# Substitutions in a nanobody against a MarR family regulator

The target is a MarR family winged helix-turn-helix transcriptional regulator from Paenibacillus.

Target sequence: MEKEFRPYNITRSQWIAMYYIYTHKSMTQRELAEELSIKEPSVVRLLQKLEAEGYLLRSIDDTDKRMKQIQLSDLGTQVCLKLLPIAEKFKQDTIAGISQDDLHTFESVLQRMVDNTRK

Starting nanobody (both chains are numbered sequentially): QVQLQESGGGLVQAGGSLRLSCAVSGSISNFYKMDWYRQAPGKQRELVASLFSSGSTNYADSVKGRFTITRDNAKNTVYLQMNSLKPEDTAVYYCHASRLLPFLSGDGYFYWGQGTQVTVSS

Computed backbone of the complex, before any changes:
Amino acid sequence: MEKEFRPYNITRSQWIAMYYIYTHKSMTQRELAEELSIKEPSVVRLLQKLEAEGYLLRSIDDTDKRMKQIQLSDLGTQVCLKLLPIAEKFKQDTIAGISQDDLHTFESVLQRMVDNTRK
Amino acid sequence: QVQLQESGGGLVQAGGSLRLSCAVSGSISNFYKMDWYRQAPGKQRELVASLFSSGSTNYADSVKGRFTITRDNAKNTVYLQMNSLKPEDTAVYYCHASRLLPFLSGDGYFYWGQGTQVTVSS
């Protein structure tokens, strides 16, 4: 699974984060943490790795916390989109033979469990 | 494929109100999070309000107390009630939705509307 991402020095989790940033055009660290359903310190570590590979850009105004946004670099965008078909194939392989009704039920139950932890 | 369509934008005087709607072509109960973003000319897109499947909400500091995000599950529609509008609120407003498990869901990952213009004149 992670083998296909290794030439680009990223994990699947890191690729998922890149794809979130790509689809939102830019994101703050907090926004990304909410979308990934993980804590901000974990997001910080994940972003540090992506930045070290040259896949991220910081906001133009680094001195303004309200304007501090994270975007993909041109290279990060190329890598993110090149790996998309591989990620999609992995998803299809993972859900192979599972009905849409079962997948919907699984997601619905998990969503309710997560909702209970937010109250 | 699920689609999001915003409506309700327009020109309004400062201090006025608008209600934006986001019609979803599928069931909104399937989404973990529904959001409104906005983008003013020359600015980056910013999160304005979020509504989680739990019912919890979150707001940008710049709009707290003035904006309210709600949903109507029967109509598969998300709303943004915008009161006490300021010229600074002028932007294109975008509806956004996400699933809890985007890589295990059978359809798309993230859902964006095309946007609706809100212009607040002084």
């Amino acid at each position: 699974m992670e083998k296909e991402f290794r030439p680009y020095n990223i994990t699947r989790s890191q690729w998922i984060a890149m794809y979130y940033i790509y689809t939102h055009k830019s994101m703050t660290q907090r926004e990304l943490a909410e979308e990934l359903s993980i804590k901000e310190p974990s997001v910080v570590r994940l972003l540090q790795k992506l930045e070290a590979e040259g896949y991220l850009l910081r906001s133009i105004d680094d001195t303004d916390k309200r304007m501090k946004q994270i975007q993909l670099s041109d290279l990060g965008t190329q890598v993110c989109l090149k790996l998309l078909p591989i990620a999609e194939k992995f998803k299809q392989d993972t859900i192979a033979g599972i009905s849409q009704d079962d997948l919907h039920t699984f997601e619905s139950v998990l969503q309710r469990m997560v909702d209970n932890t937010r109250k | 494929q699920v689609q999001l369509q915003e409506s309700g934008g327009g020109l309004v005087q400062a201090g006025g109100s608008l209600r934006l709607s986001c019609a979803v072509s599928g069931s909104i109960s399937n989404f973990y999070k529904m959001d409104w973003y906005r983008q003013a000319p020359g600015k980056q897109r910013e999160l304005v309000a979020s509504l989680f499947s739990s019912g919890s909400t979150n707001y940008a500091d710049s709009v707290k107390g003035r904006f309210t995000i709600t949903r109507d599950n029967a109509k598969n529609t998300v709303y943004l009630q915008m009161n006490s509008l300021k010229p600074e609120d002028t932007a294109v407003y975008y509806c956004h939705a996400s699933r809890l498990l985007p890589f295990l869901s059978g359809d798309g990952y993230f859902y964006w509307g095309q946007g609706t213009q809100v212009t607040v004149s002084s």

All structures and binding changes here are computed predictions, not laboratory measurements.

## CDR1 and the nonpolar residues of CDR3

The first mutant, Ser29→Asn/Leu104→Tyr, has lower predicted affinity than the starting design, which remains the incumbent. In CDR1, Ser29 hydrogen-bonds through its backbone to target Gln111, while Leu104 in CDR3 grazes a largely nonpolar patch including target Ile95, Leu103 and Phe106. The mutant has no reliable pose. Tyrosine may be too bulky or polar for that patch, but either substitution could be responsible.

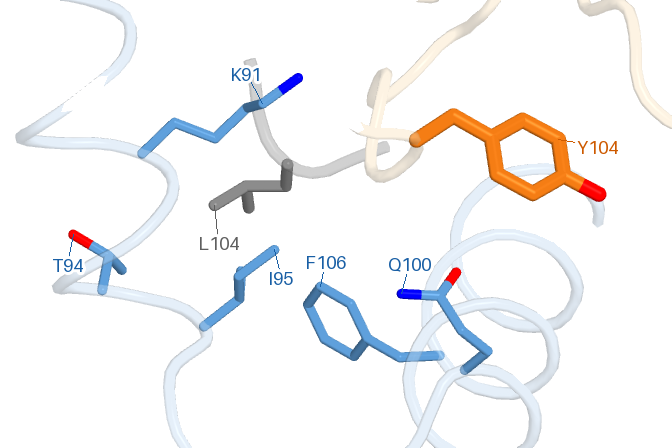
Leu104→Tyr, laid onto the earlier pose near target Lys91, Ile95 and Phe106, with the old side chain gray, the new one orange and target residues blue. The close-ups each come from a single predicted structure, whose polar contacts are dashed; the description keeps to bonds found in a majority of the models.

Phe31→Trp/Leu100→Glu is predicted to diminish binding sharply. Phe31 only brushes target Gln111, but Leu100 rests against target Leu110, Gln111 and Val114. The model cannot settle on a complex. A likely cause is the cost of burying glutamate's charge against nonpolar side chains, though the larger tryptophan may contribute.

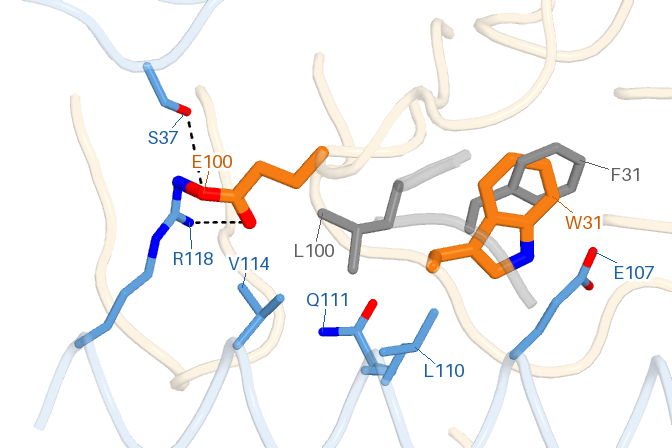
Leu100→Glu and Phe31→Trp with target Glu107, Leu110, Gln111 and Val114.

Tyr32→Leu/Phe103→Tyr/Leu104→Met comes out far behind in the prediction. In the incumbent, Tyr32 lies against target Gln111 and Val114, and Phe103 against target Trp15 and Ile16. The mutant removes one ring, adds a hydroxyl to the other and puts a more flexible chain at 104. Its placement is too uncertain to show which matters.

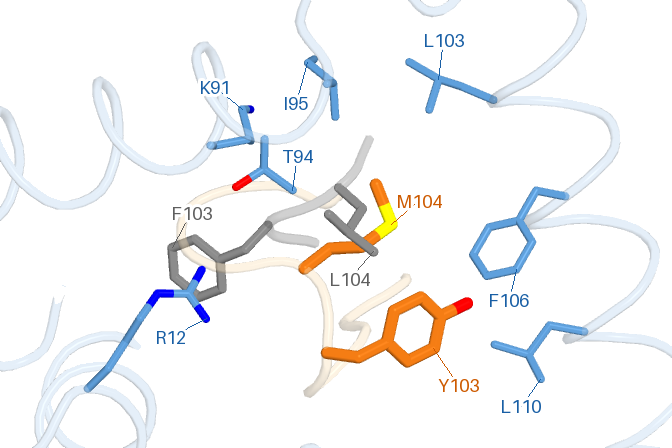
Phe103→Tyr and Leu104→Met, laid onto the earlier pose near target Arg12, Ile95, Leu103 and Phe106.

## Polar contacts across the loops

Tyr32→His/Ser53→Asn/Ser54→Trp is much less likely to bind, by the model. Both CDR2 serines hydrogen-bond to target Asp115, Ser54 through its backbone, and Ser53 also touches target Gln111. No dependable pose emerges. Larger residues may crowd this close approach to the aspartate, and histidine may cover less of the target than Tyr32 does.

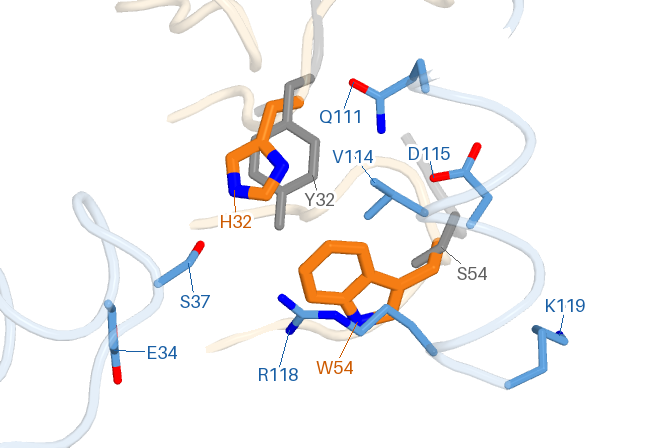
Tyr32→His and Ser54→Trp with target Gln111, Val114, Asp115 and Arg118.

Predicted affinity is lower for Ser29→Arg/Ser98→His. Arg29 keeps the backbone bond to target Gln111, and His98 in CDR3 hydrogen-bonds to target Glu35 as the serine does. The losses lie elsewhere: binder Tyr109 gives up its hydrogen bond to target Glu88, and framework Trp112 its packing against target Thr23. The larger side chains may shift the binder while preserving their own contacts.

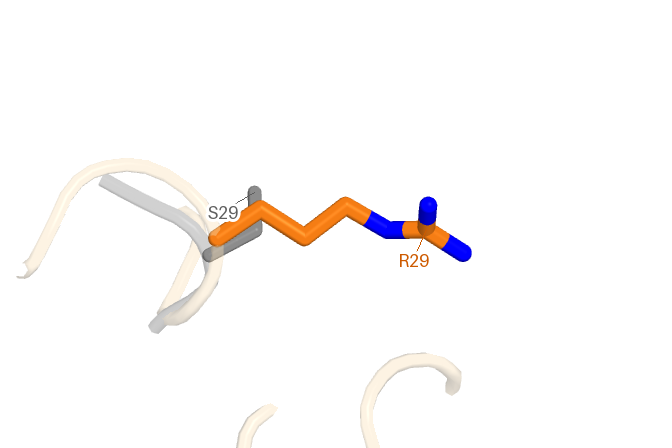
Ser29→Arg, with no target residue close enough to be drawn.

Phe31→Asn/Tyr32→Thr/Gly106→Arg is far inferior by the score and yields no trustworthy complex. It strips both aromatic rings from CDR1 and puts a long, charged chain in CDR3 where glycine just reaches target Gln100. Three different replacements of Tyr32 have now accompanied large drops, which suggests that its ring matters, although none is tested alone.

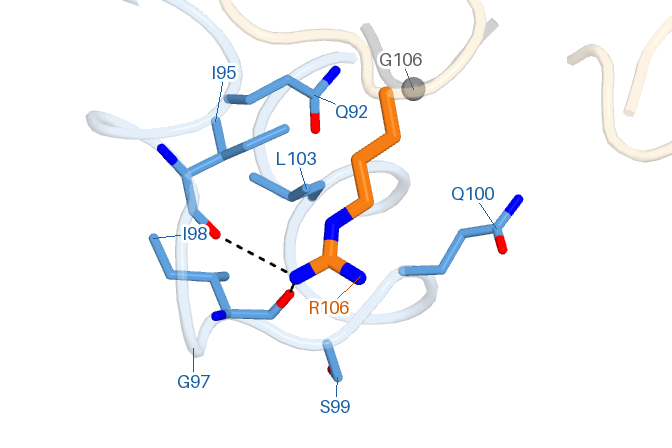
Gly106→Arg with target Gln92, Ile95, Gln100 and Leu103.

## CDR2 and the aromatic residues of CDR3

With Phe52→Thr/Phe110→His, predicted affinity is much lower. Phe52 in CDR2 lies against target Arg118, a pairing in which an aromatic face can attract the positive charge. Phe110 in CDR3 contacts target Tyr19, Tyr20 and Thr23. Both sites become more polar, and the binder's position becomes uncertain.

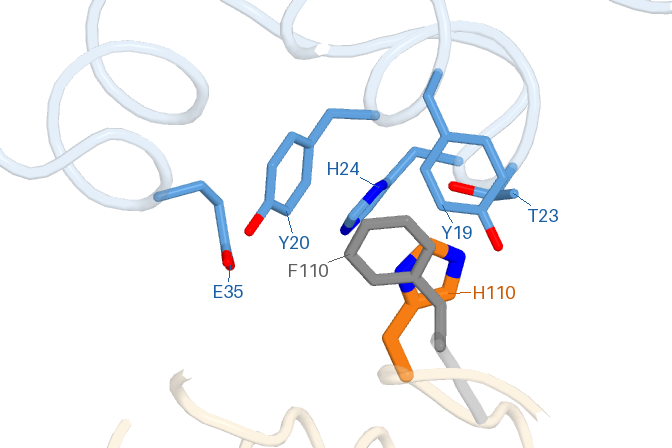
Phe110→His with target Tyr19, Tyr20, Thr23 and His24.

Asn30→Leu/Phe110→Leu comes out about level in the prediction, so the incumbent stays. Leu30, like the asparagine, only skims target His104, Glu107 and Gln111. Leu110 preserves the packing against target Tyr19, Tyr20 and Thr23, though binder Tyr109 loses its bond to target Glu88. Position 110 apparently does not need a ring, which makes binder Phe52 the stronger suspect in the previous mutant.

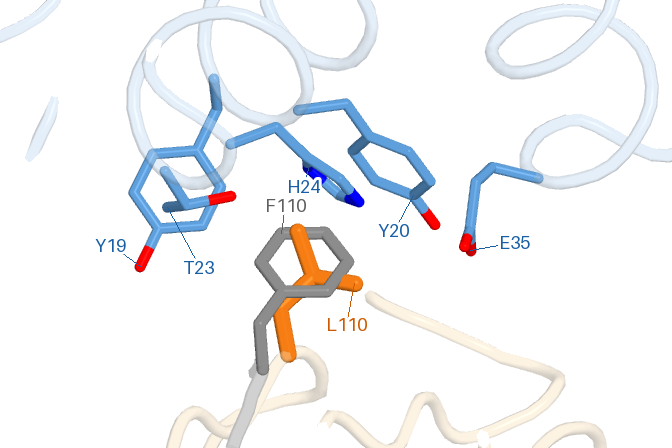
Phe110→Leu with target Tyr19, Tyr20, Thr23 and His24.

Ser54→Arg/Phe103→Leu is predicted to diminish binding. Arginine could in principle pair with target Asp115, but there is no credible pose to support that. It may fit poorly where serine sits so close, or leucine may fill the space beside target Trp15 and Ile16 less well than phenylalanine.

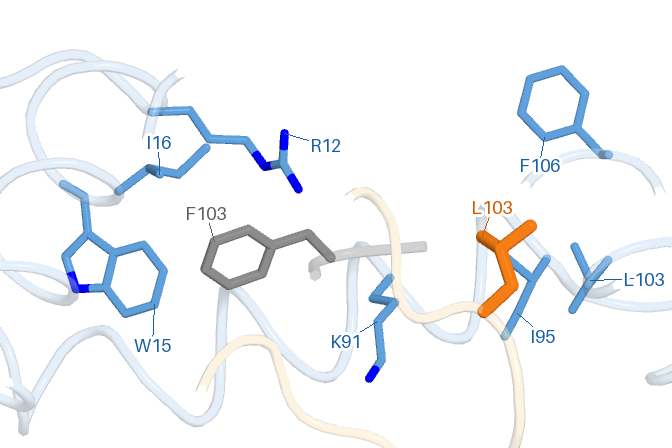
Phe103→Leu, laid onto the earlier pose near target Trp15, Ile16 and Phe106.

Phe52→Ile/Ser53→Ile/Leu101→Ala falls far behind in the prediction, with no well-defined docking. It removes the ring beside target Arg118, the hydroxyl beside target Asp115, and most of the CDR3 side chain that meets target Phe106 and Leu110. Any of these could be costly.

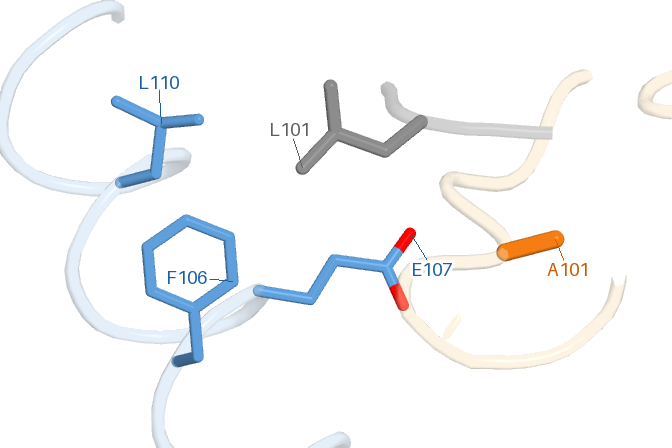
Leu101→Ala, laid onto the earlier pose near target Phe106, Glu107 and Leu110.

By the model, Phe52→Thr/Asn58→Tyr is far less likely to bind. Asn58 in CDR2 has no consistent target contact to lose, whereas Phe52 has target Arg118. The mutant's pose is unresolved, but losing the Phe52 ring again seems the likelier cause.

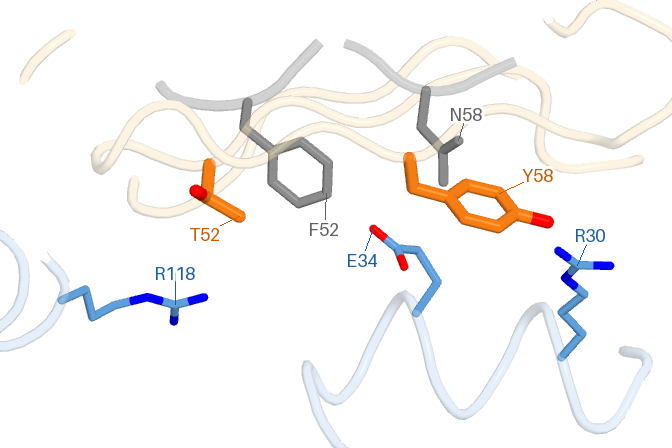
Asn58→Tyr and Phe52→Thr with target Arg30, Glu34 and Arg118.

## Around target Glu107 and Glu35

Arg99→Gly/Gly106→Ser has much lower predicted affinity. Arg99 in CDR3 leans on target Glu107 and forms a salt bridge with it, while Gly106 is barely in contact. The model finds no convincing arrangement for the mutant. Glycine at 99 removes the charge pair and may loosen the loop, which plausibly matters more than the small change at 106.

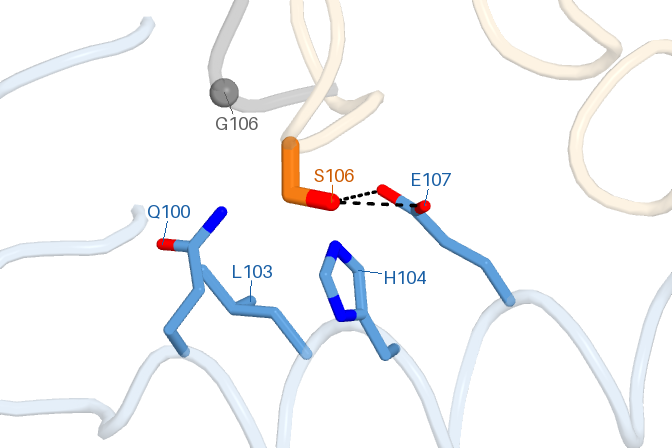
Gly106→Ser with target Gln100, Leu103, His104 and Glu107.

Ser105→Arg/Phe110→Pro is predicted to boost binding and becomes the incumbent. Ser105 hydrogen-bonds to target Glu107 and, through its backbone, to target Lys91. Arg105 instead forms a salt bridge with Glu107 and lies against target His104. Pro110 gives up the phenylalanine's packing and only grazes target Thr23. The new charge pair may outweigh that loss, or proline may stiffen CDR3 in a useful shape; the two effects are not separated.

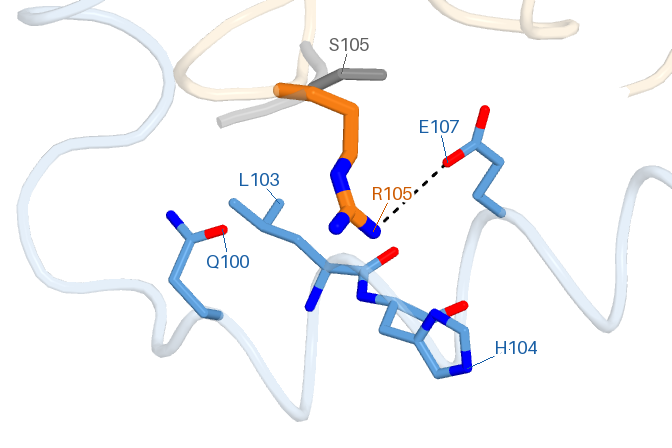
Ser105→Arg with target Gln100, Leu103, His104 and Glu107.

Asn58→Tyr/Leu100→Met/Gly106→Ser comes out ahead of this new incumbent in the prediction, and all three substitutions are carried forward. Tyr58 reaches target Arg30, adding a contact that asparagine lacks. Met100 keeps leucine's packing against target Leu110, Gln111 and Val114, along with a backbone bond to target Glu107. Ser106 hydrogen-bonds to target Lys91, which glycine only brushes.

Elsewhere, binder Tyr32 trades its contacts with target Val114 and Arg118 for packing against Gln111 and a bond to the Glu34 backbone, and binder Ser53 leaves target Gln111. No single substitution can take the credit. Still, Tyr58 and Ser106 both appear in earlier losing mutants, so their partners there, Phe52→Thr and Arg99→Gly, probably caused those drops.

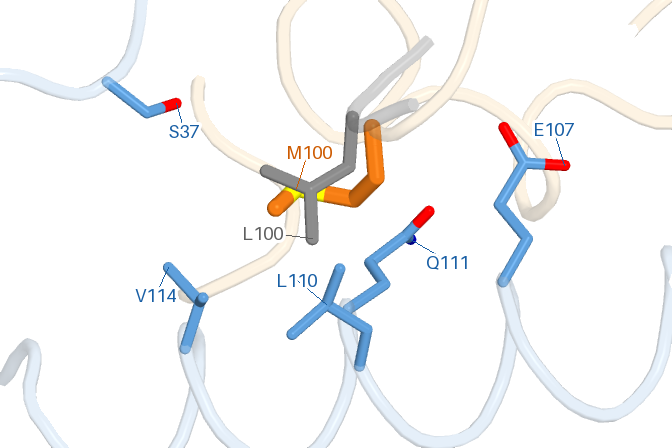
Leu100→Met with target Glu107, Leu110, Gln111 and Val114.

Lys33→Arg/Leu101→Gly/Tyr109→Phe is far inferior by the score. The binder docks differently. Lys33 in CDR1 forms a salt bridge with target Glu35, but Arg33 pairs with target Glu88, bonds to target Tyr19 and sits near the like charge of target Lys91. Gly101 loses leucine's packing against target Phe106, Glu107 and Leu110. Position 109 leaves target Tyr19, and its phenylalanine settles against target Ile95, Leu103, Phe106 and Glu107, roughly the surface Leu101 vacates. These new contacts apparently do not make up for the old arrangement.

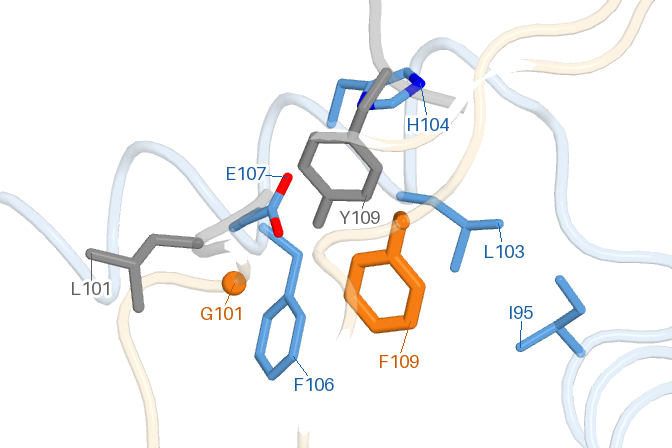
Tyr109→Phe and Leu101→Gly, with the old binder laid onto the new pose near target Ile95, Leu103, Phe106 and Glu107.

Predicted affinity is much lower for Phe52→Thr/Arg105→Ser. In the incumbent, Phe52 contacts target Glu34 and Arg118, while Thr52 scarcely reaches Arg118. Ser105 retains a backbone bond to target Lys91 but loses the salt bridge with target Glu107. The binder's Lys33 salt bridge to Glu35 also disappears, as do its framework contacts from Tyr37 to His24 and from Gln44 to Gln71. Weakening two separate anchors seems to unsettle the wider interface.

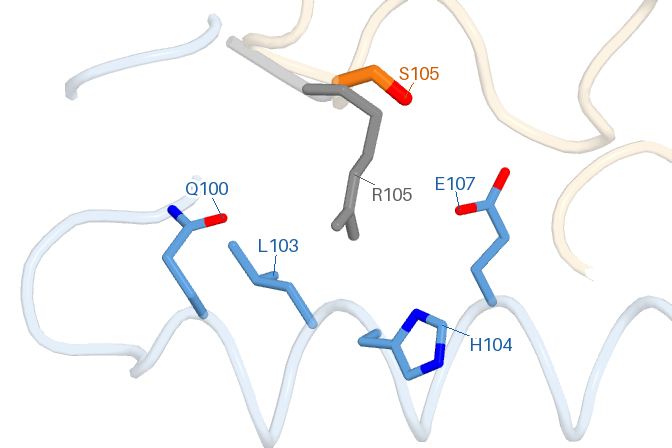
Arg105→Ser with target Gln100, Leu103, His104 and Glu107.

## The interface as a whole

The best design carries Asn58→Tyr/Leu100→Met/Ser105→Arg/Gly106→Ser/Phe110→Pro. It comes out far ahead of the starting nanobody in the prediction, with a moderately confident interface.

Final sequence: QVQLQESGGGLVQAGGSLRLSCAVSGSISNFYKMDWYRQAPGKQRELVASLFSSGSTYYADSVKGRFTITRDNAKNTVYLQMNSLKPEDTAVYYCHASRMLPFLRSDGYPYWGQGTQVTVSS

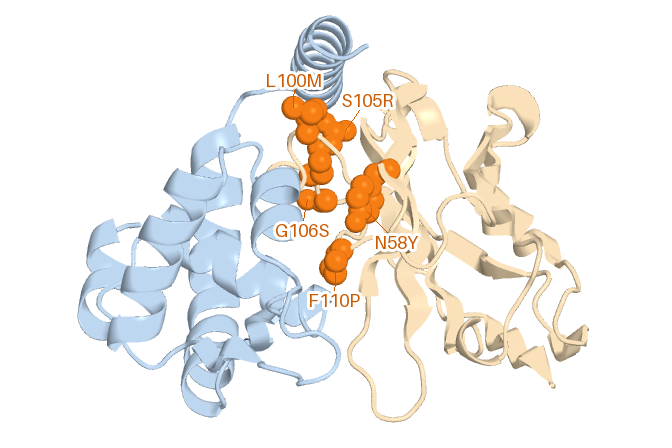
The final complex, with the target pale blue, the binder pale orange and the side chains that differ from the start as orange spheres.

Because every mutant combines substitutions, preferences at single positions are inferences. The predictions favor a CDR3 that lays uncharged, hydrophobic side chains against the target's helices: methionine or leucine at 100 against Leu110 and Val114, leucine at 101 against Phe106, phenylalanine at 103 against Trp15 and Ile16, and leucine at 104 against Ile95. Around these, they favor binder Arg99 and Arg105 paired with target Glu107, and binder Ser106 bonding to target Lys91.

Outside CDR3, the predictions favor binder Lys33 opposite target Glu35 and small serines at 53 and 54 beside target Asp115. They also favor aromatic rings at binder positions 32, 52 and 58, against target Gln111, Arg118 and Arg30 respectively. Binder position 110 is more permissive, accepting leucine or proline.

The changes to avoid, by these predictions, are removing the ring at binder position 32 or 52, putting a negative charge at 100, cutting back the side chain at 99 or 101, and enlarging the serines at 29, 53 or 54.